# Side-chain swaps in a nanobody against a DUF4783 domain-containing protein

The starting design is a 114-residue nanobody that sits across strands and neighbouring loops of its target, a DUF4783 domain-containing protein.

Target: MIYFARHITTPKPKTNNPMKRWILTLLFALGFTLSHSQQKNYKPLLDTFLLHAQDNFKEIATEANDTSVFSPSKLQADIGNVKIARYPNVTTLNWIIPLKQSVDIQDMVKTFIKEHFSDTIHFKIVTDGTKKEGYKTTNIYELKDDEKPLVIFRTILYKGEKNNGNFTITIYGK

Starting design: QVQLVESGGGLVQAGGSLRLSCAASGSSVRGKPMGWYRQAPGKQRELVAAILSPRLIVYADSVKGRFTLSRDNAKNTVYLQMNSLKPEDTAVYYCNVNFDFGYWGQGTQVTVSS

Computed backbone of the complex, before any changes:
């Protein structure tokens, strides 16, 4: 939690003197270091998506047209896109995030898995691939169903540009 | 970013078989959900089969038991084996890598004569 209860005066450069502007910038950076940076917390949103899996995403799905497997979710994030995919006997929620914008979510997911899915009596975690191979997946299964995952986390890299790709979260409806 | 090339379509008699291929470049097919869709003239595009997870493959009811979807990671290629073909299977078949914002191939025509 970013705690920003104090009023912090931020000095701004008012002069064309390069040394003075440099010093003022350093003082601003030191003041910022003493306070926690504000960071978007995506865990409540992920919790909410997982909760909606229980009703097969019925409350947050928009109406599908006959020509598309995908429809937008009514519930969106401020990063990426959230789409509902309808397949025979399986509905998924898909949160697709450009890789360059996904570092905070990836860090949250690491903690999320440890806190919620490390119970090997109830869950099985299967990983595949590496970032060097251009993909990495972490599949979470309930032990009673080893064919349909509960959720899959994917890092996908495209050839060519550095950090070009997606981080995706796929949640399977019940 | 990702290029998909479908092949293997053609004209076949009812009861015959075809194997469609979807070769991918620009990204690996491994670990990704992907599917085959088809569209007949004047009809809506419909799902045929999809790989949703390593052990979860779904099929449209109209093709269950006749079509088999598989993946060859070494060739970066996905296949649709179509057996016991019927005239109603006539369509342009498309592959898609879901979750990469709907990358589609150009399609391959399958025509099943009676």

Numbering is sequential along each chain, with no antibody scheme applied. The binder's CDR1 loop lies along target Y135, R154 and Y158, CDR2 meets target Y87, V90 and Y172, and CDR3 reaches target F70.

None of these binders has been made or tested; all structures and binding outcomes are predictions. Each step applies swaps to the template, the best design so far.

## Step 1: L52M + L56E + F99N

Q: Binder L52 touches target Y87 and V90, L56 touches target V90, K148 and Y172, and F99 touches target F70, N94, I96 and R154. Are these swaps worth keeping?

A: No, predicted binding declines sharply. The binder cannot be placed reliably, so no contacts explain the result. Losing hydrophobic side chains at 56 and 99 may contribute.

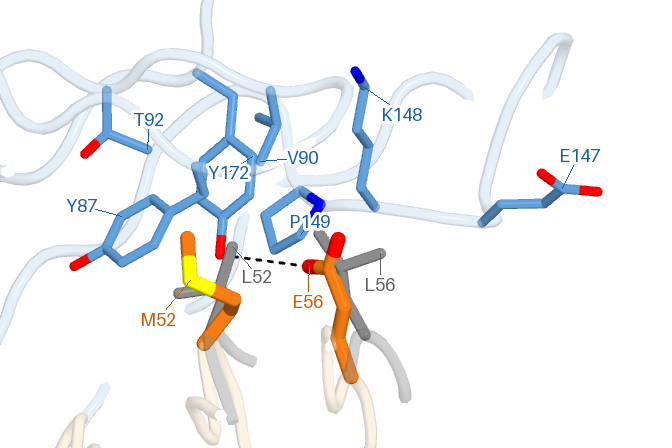
L52M + L56E near target Y87, V90 and Y172, with old side chains gray, new ones orange and target residues blue. These views use one predicted model apiece and draw its polar contacts as dashes; only those that persist from model to model count as bonds in the text.

## Step 2: K32M

Q: Binder K32 rests against target I156. What is the predicted effect of methionine here?

A: Positive, and K32M joins the template. M32 keeps that contact, and binder S27 gains a hydrogen bond to the backbone of target L157. An uncharged side chain probably suits the nonpolar isoleucine better.

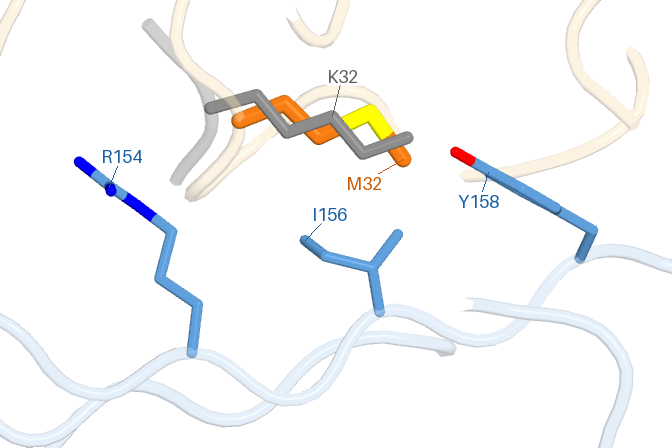
K32M beside target R154, I156 and Y158.

## Step 3: P33E + F99L + F101V

Q: Binder P33 meets target R154, F99 meets target F70, and F101 grazes target Y158 and N166. Do these swaps tighten or loosen the modelled complex?

A: They tighten it, and all three are carried forward. E33 forms a salt bridge with target R154 and a hydrogen bond to target Y87. L99 touches target T168, and V101 brushes target K83. The new charge pair plausibly helps, but no swap is tried alone.

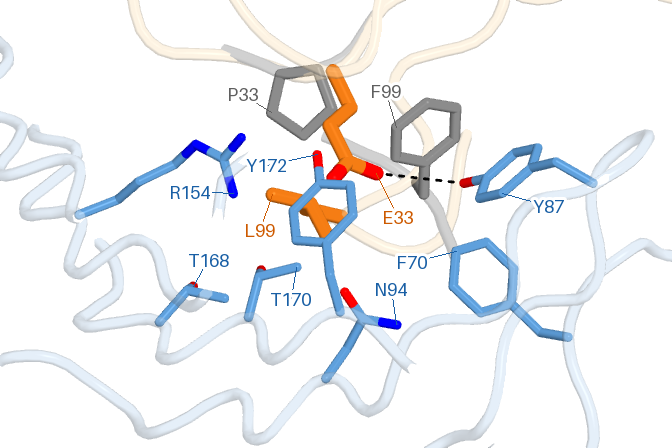
F99L + P33E among target F70, Y87, R154 and T168.

## Step 4: G31D + L52F + D100I

Q: The backbones of binder G31 and L52 hydrogen-bond to target R154, L52 also leans on target Y87 and V90, and D100 has no lasting partner. How would this variant fare against the template?

A: It is predicted to bind far worse. D31 lands near target D128, where like charges may repel. F52 spreads onto target Y172 but loses its backbone hydrogen bonds, and I100 stays unengaged. The blame cannot be divided.

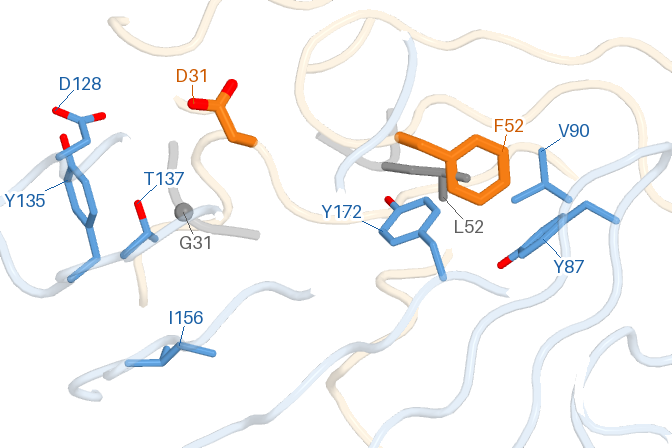
L52F + G31D with target Y87, D128 and Y172.

## Step 5: L56Q

Q: Binder L56 lies against target K148 and Y172. Would glutamine be worth keeping?

A: No, predicted binding declines. Q56 retains target Y172 but leaves K148, and binder L52 and S53 lose hydrogen bonds. A polar amide may fit poorly between an aromatic ring and lysine's hydrocarbon stem.

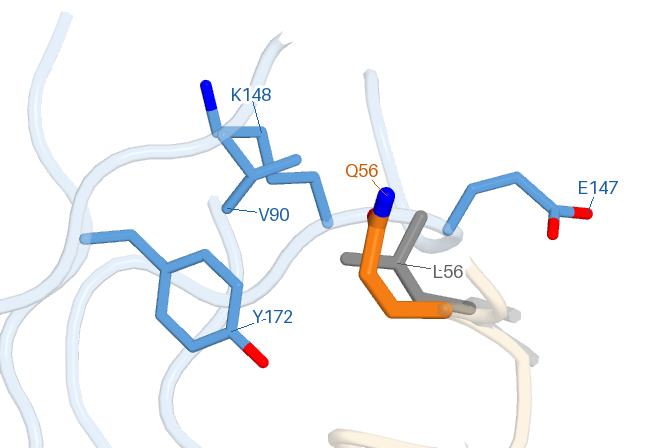
L56Q beside target K148 and Y172.

## Step 6: L56D

Q: Binder L56 still touches target K148 and Y172. What is the predicted effect of aspartate?

A: Negative. D56 hydrogen-bonds to target Y172 but forms no salt bridge with K148, and the same neighbouring bonds disappear. This spot seems to prefer nonpolar contact, despite the nearby charge.

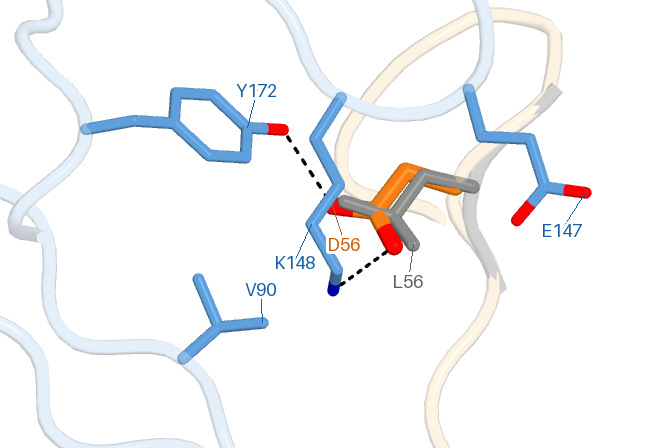
L56D near target E147, K148 and Y172.

## Step 7: S27Y + R30K + L52I

Q: Binder S27 contacts target L157 and Y158, R30 engages target D128 and Y135, and L52 rests on target Y87 and V90. Do these swaps tighten or loosen the modelled complex?

A: Neither appreciably, so the template stays. Y27, K30 and I52 keep much of the packing. The bond to target L157 and the salt bridge to target D128 go, perhaps offset by new hydrogen bonds from binder E33 and R55.

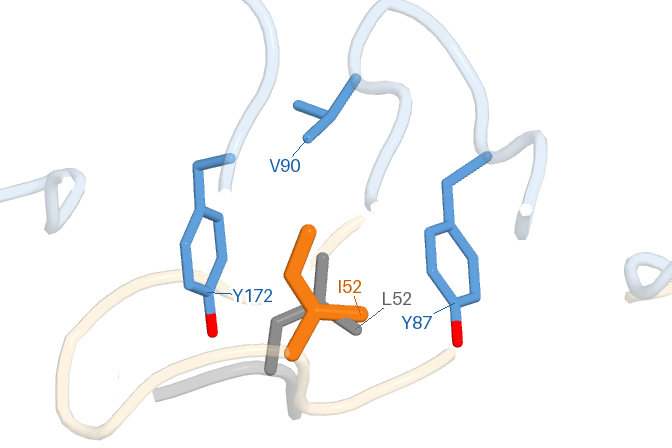
L52I against target Y87, V90 and Y172.

## Step 8: G31V + D100R

Q: Binder G31 bonds to target R154 through its backbone, while D100 makes no consistent contact. How would these swaps fare against the template?

A: Much worse, by prediction. V31 reaches target Y135 and T137, and R100 finds no partner. Binder S27 and M32 lose their packing, suggesting that a branched side chain at 31 displaces CDR1, though D100R may contribute.

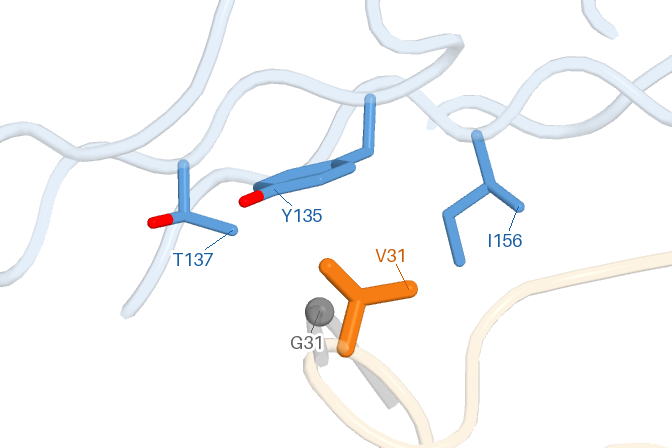
G31V beside target Y135, T137 and I156.

## Step 9: G31Y

Q: Binder G31 offers only its backbone bond to target R154. Would tyrosine be worth adopting?

A: No, computed binding declines. Y31 keeps that bond and adds contacts with target D128, Y135 and T137, but binder V2, G26 and S27 lose contacts with target Y158 and K159. Filling this space apparently costs the loop its fit elsewhere.

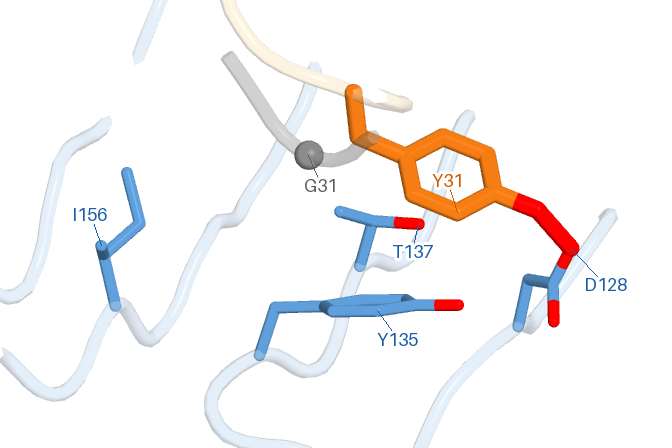
G31Y near target D128, Y135 and T137.

## Step 10: G31Q + E33N

Q: Binder G31 and E33 both hold target R154, by backbone bond and salt bridge respectively. What is the predicted effect of these swaps?

A: Negative. Q31 reaches target D128, Y135 and T137, while N33 hydrogen-bonds to target R154 and Y172. Added bulk at 31, the lost charge pair, or both could be responsible.

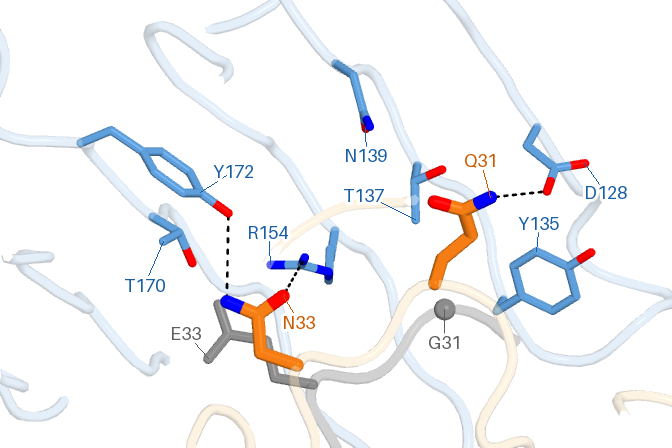
G31Q + E33N with target D128, R154 and Y172.

## Step 11: R30Y

Q: Binder R30 forms a salt bridge with target D128 and a hydrogen bond with target Y135. Does tyrosine tighten or loosen the modelled complex?

A: It loosens it. Y30 touches both residues and hydrogen-bonds to the aspartate, but carries no charge. Since lysine is tolerated in step 7, positive charge may matter more than the specific bridge.

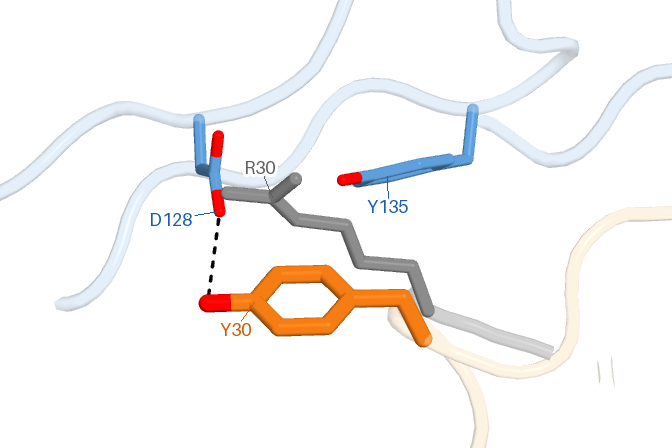
R30Y beside target D128 and Y135.

## Step 12: R30L + G31Q + R55H

Q: Binder R30 and R55 pair with target D128 and D146 respectively, and G31 bonds to target R154. How would this variant compare with the template?

A: It is expected to bind far worse. All three interactions vanish: L30 has no stable partner, Q31 touches only target Y135, and H55 only target E147. Each loss may contribute.

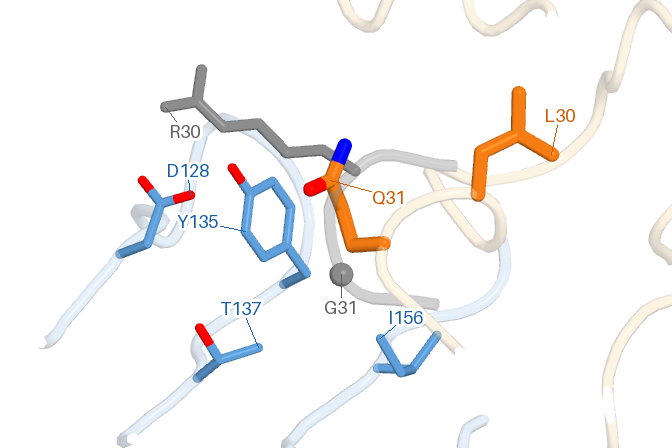
G31Q + R30L near target D128 and Y135.

## Step 13: M32H + L56V

Q: Binder M32 touches target I156, and L56 touches target K148 and Y172. Are these swaps worth keeping?

A: Yes, predicted binding improves, and both enter the template. The new residues keep those contacts, and H32 adds target Y135. Binder S53 gains a hydrogen bond to target Y172, and V58 reaches target V90. The bonds lost in steps 5 and 6 go here too, so they seem dispensable. Broader packing may explain the gain, though neither swap is isolated.

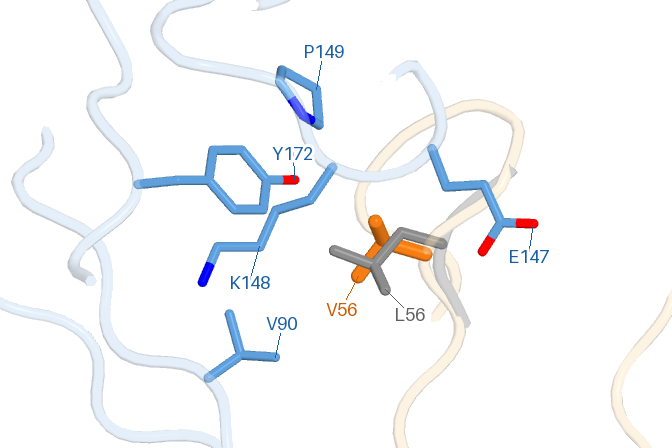
L56V among target V90, K148 and Y172.

## Step 14: V58F

Q: Binder V58 nestles against target Y87, P88 and V90. What is the predicted effect of phenylalanine?

A: Strongly negative. F58 meets target N89 and V90 instead, and binder L52 loses its contact with target V90. The ring is probably too large for this niche.

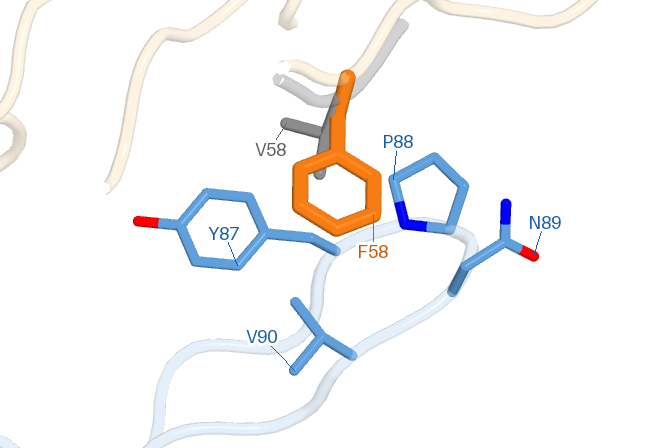
V58F beside target Y87, P88, N89 and V90.

## Step 15: G26R

Q: Binder G26 shares a backbone hydrogen bond with target K159. Does arginine tighten or loosen the modelled complex?

A: Neither to any clear degree, and the template stays. R26 only skims target K159, and binder Q1 also loses its bond there. These bonds apparently contribute little.

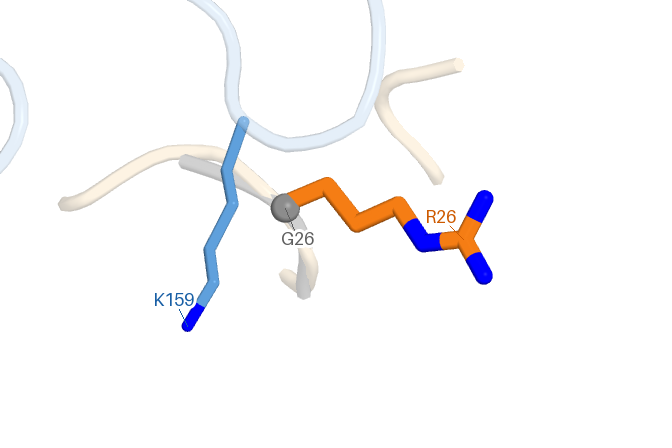
G26R next to target K159.

## Step 16: R30A + H32R + N98D

Q: Binder R30 engages target D128 and Y135, H32 touches target Y135 and I156, and N98 hydrogen-bonds to target Y158. How would these swaps fare against the template?

A: Worse, by prediction. A30 keeps only target Y135, R32 keeps only target I156, and D98 merely grazes target I156 and Y158. The missing salt bridge, ring contact and hydrogen bond could all matter.

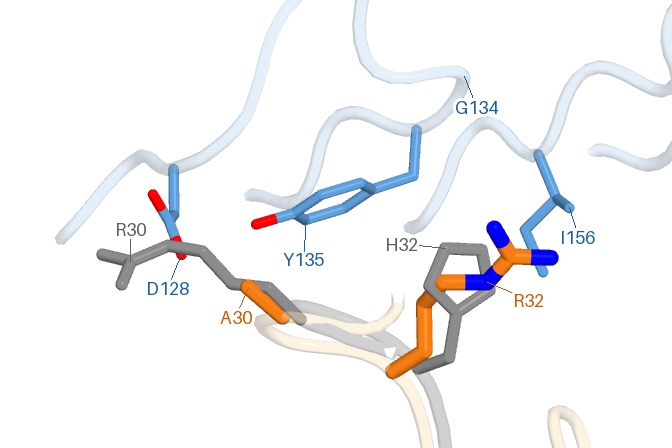
H32R + R30A near target D128, Y135 and I156.

## The final design

The best design comes from step 13 and is predicted to bind far better than the start, from which it differs by K32H + P33E + L56V + F99L + F101V.

Final design: QVQLVESGGGLVQAGGSLRLSCAASGSSVRGHEMGWYRQAPGKQRELVAAILSPRVIVYADSVKGRFTLSRDNAKNTVYLQMNSLKPEDTAVYYCNVNLDVGYWGQGTQVTVSS

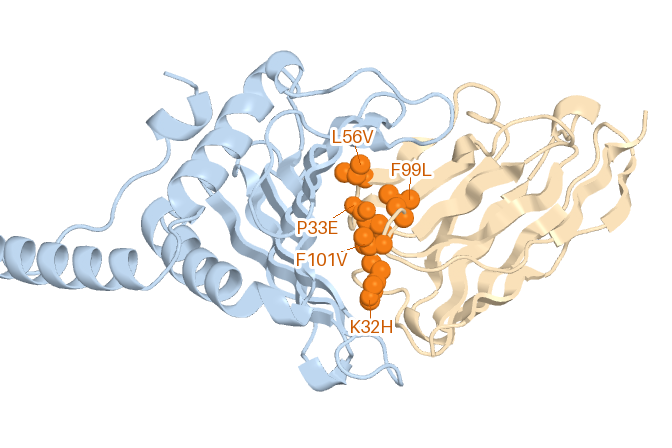
The final complex, with the target pale blue, the binder pale orange and side chains that differ from the start as orange spheres.

## What this target wants

In binder CDR1, the predictions favor a positive side chain at 30 near target D128, glycine at 31, an uncharged residue at 32 against target I156, and glutamate at 33 facing target R154. In CDR2, they favor modest aliphatic side chains at 52, 56 and 58 around target Y87, V90 and Y172, with binder R55 paired to target D146. In CDR3, L99 rests on target F70 and Y87, and V101 on target I96. Evidence for positions 33, 52, 55, 99 and 101 comes only from combined swaps.

The predictions disfavor any tried replacement of binder G31, a neutral residue at 30, polar residues at 56 and a large ring at 58. A larger side chain can add contacts of its own while costing its neighbours theirs.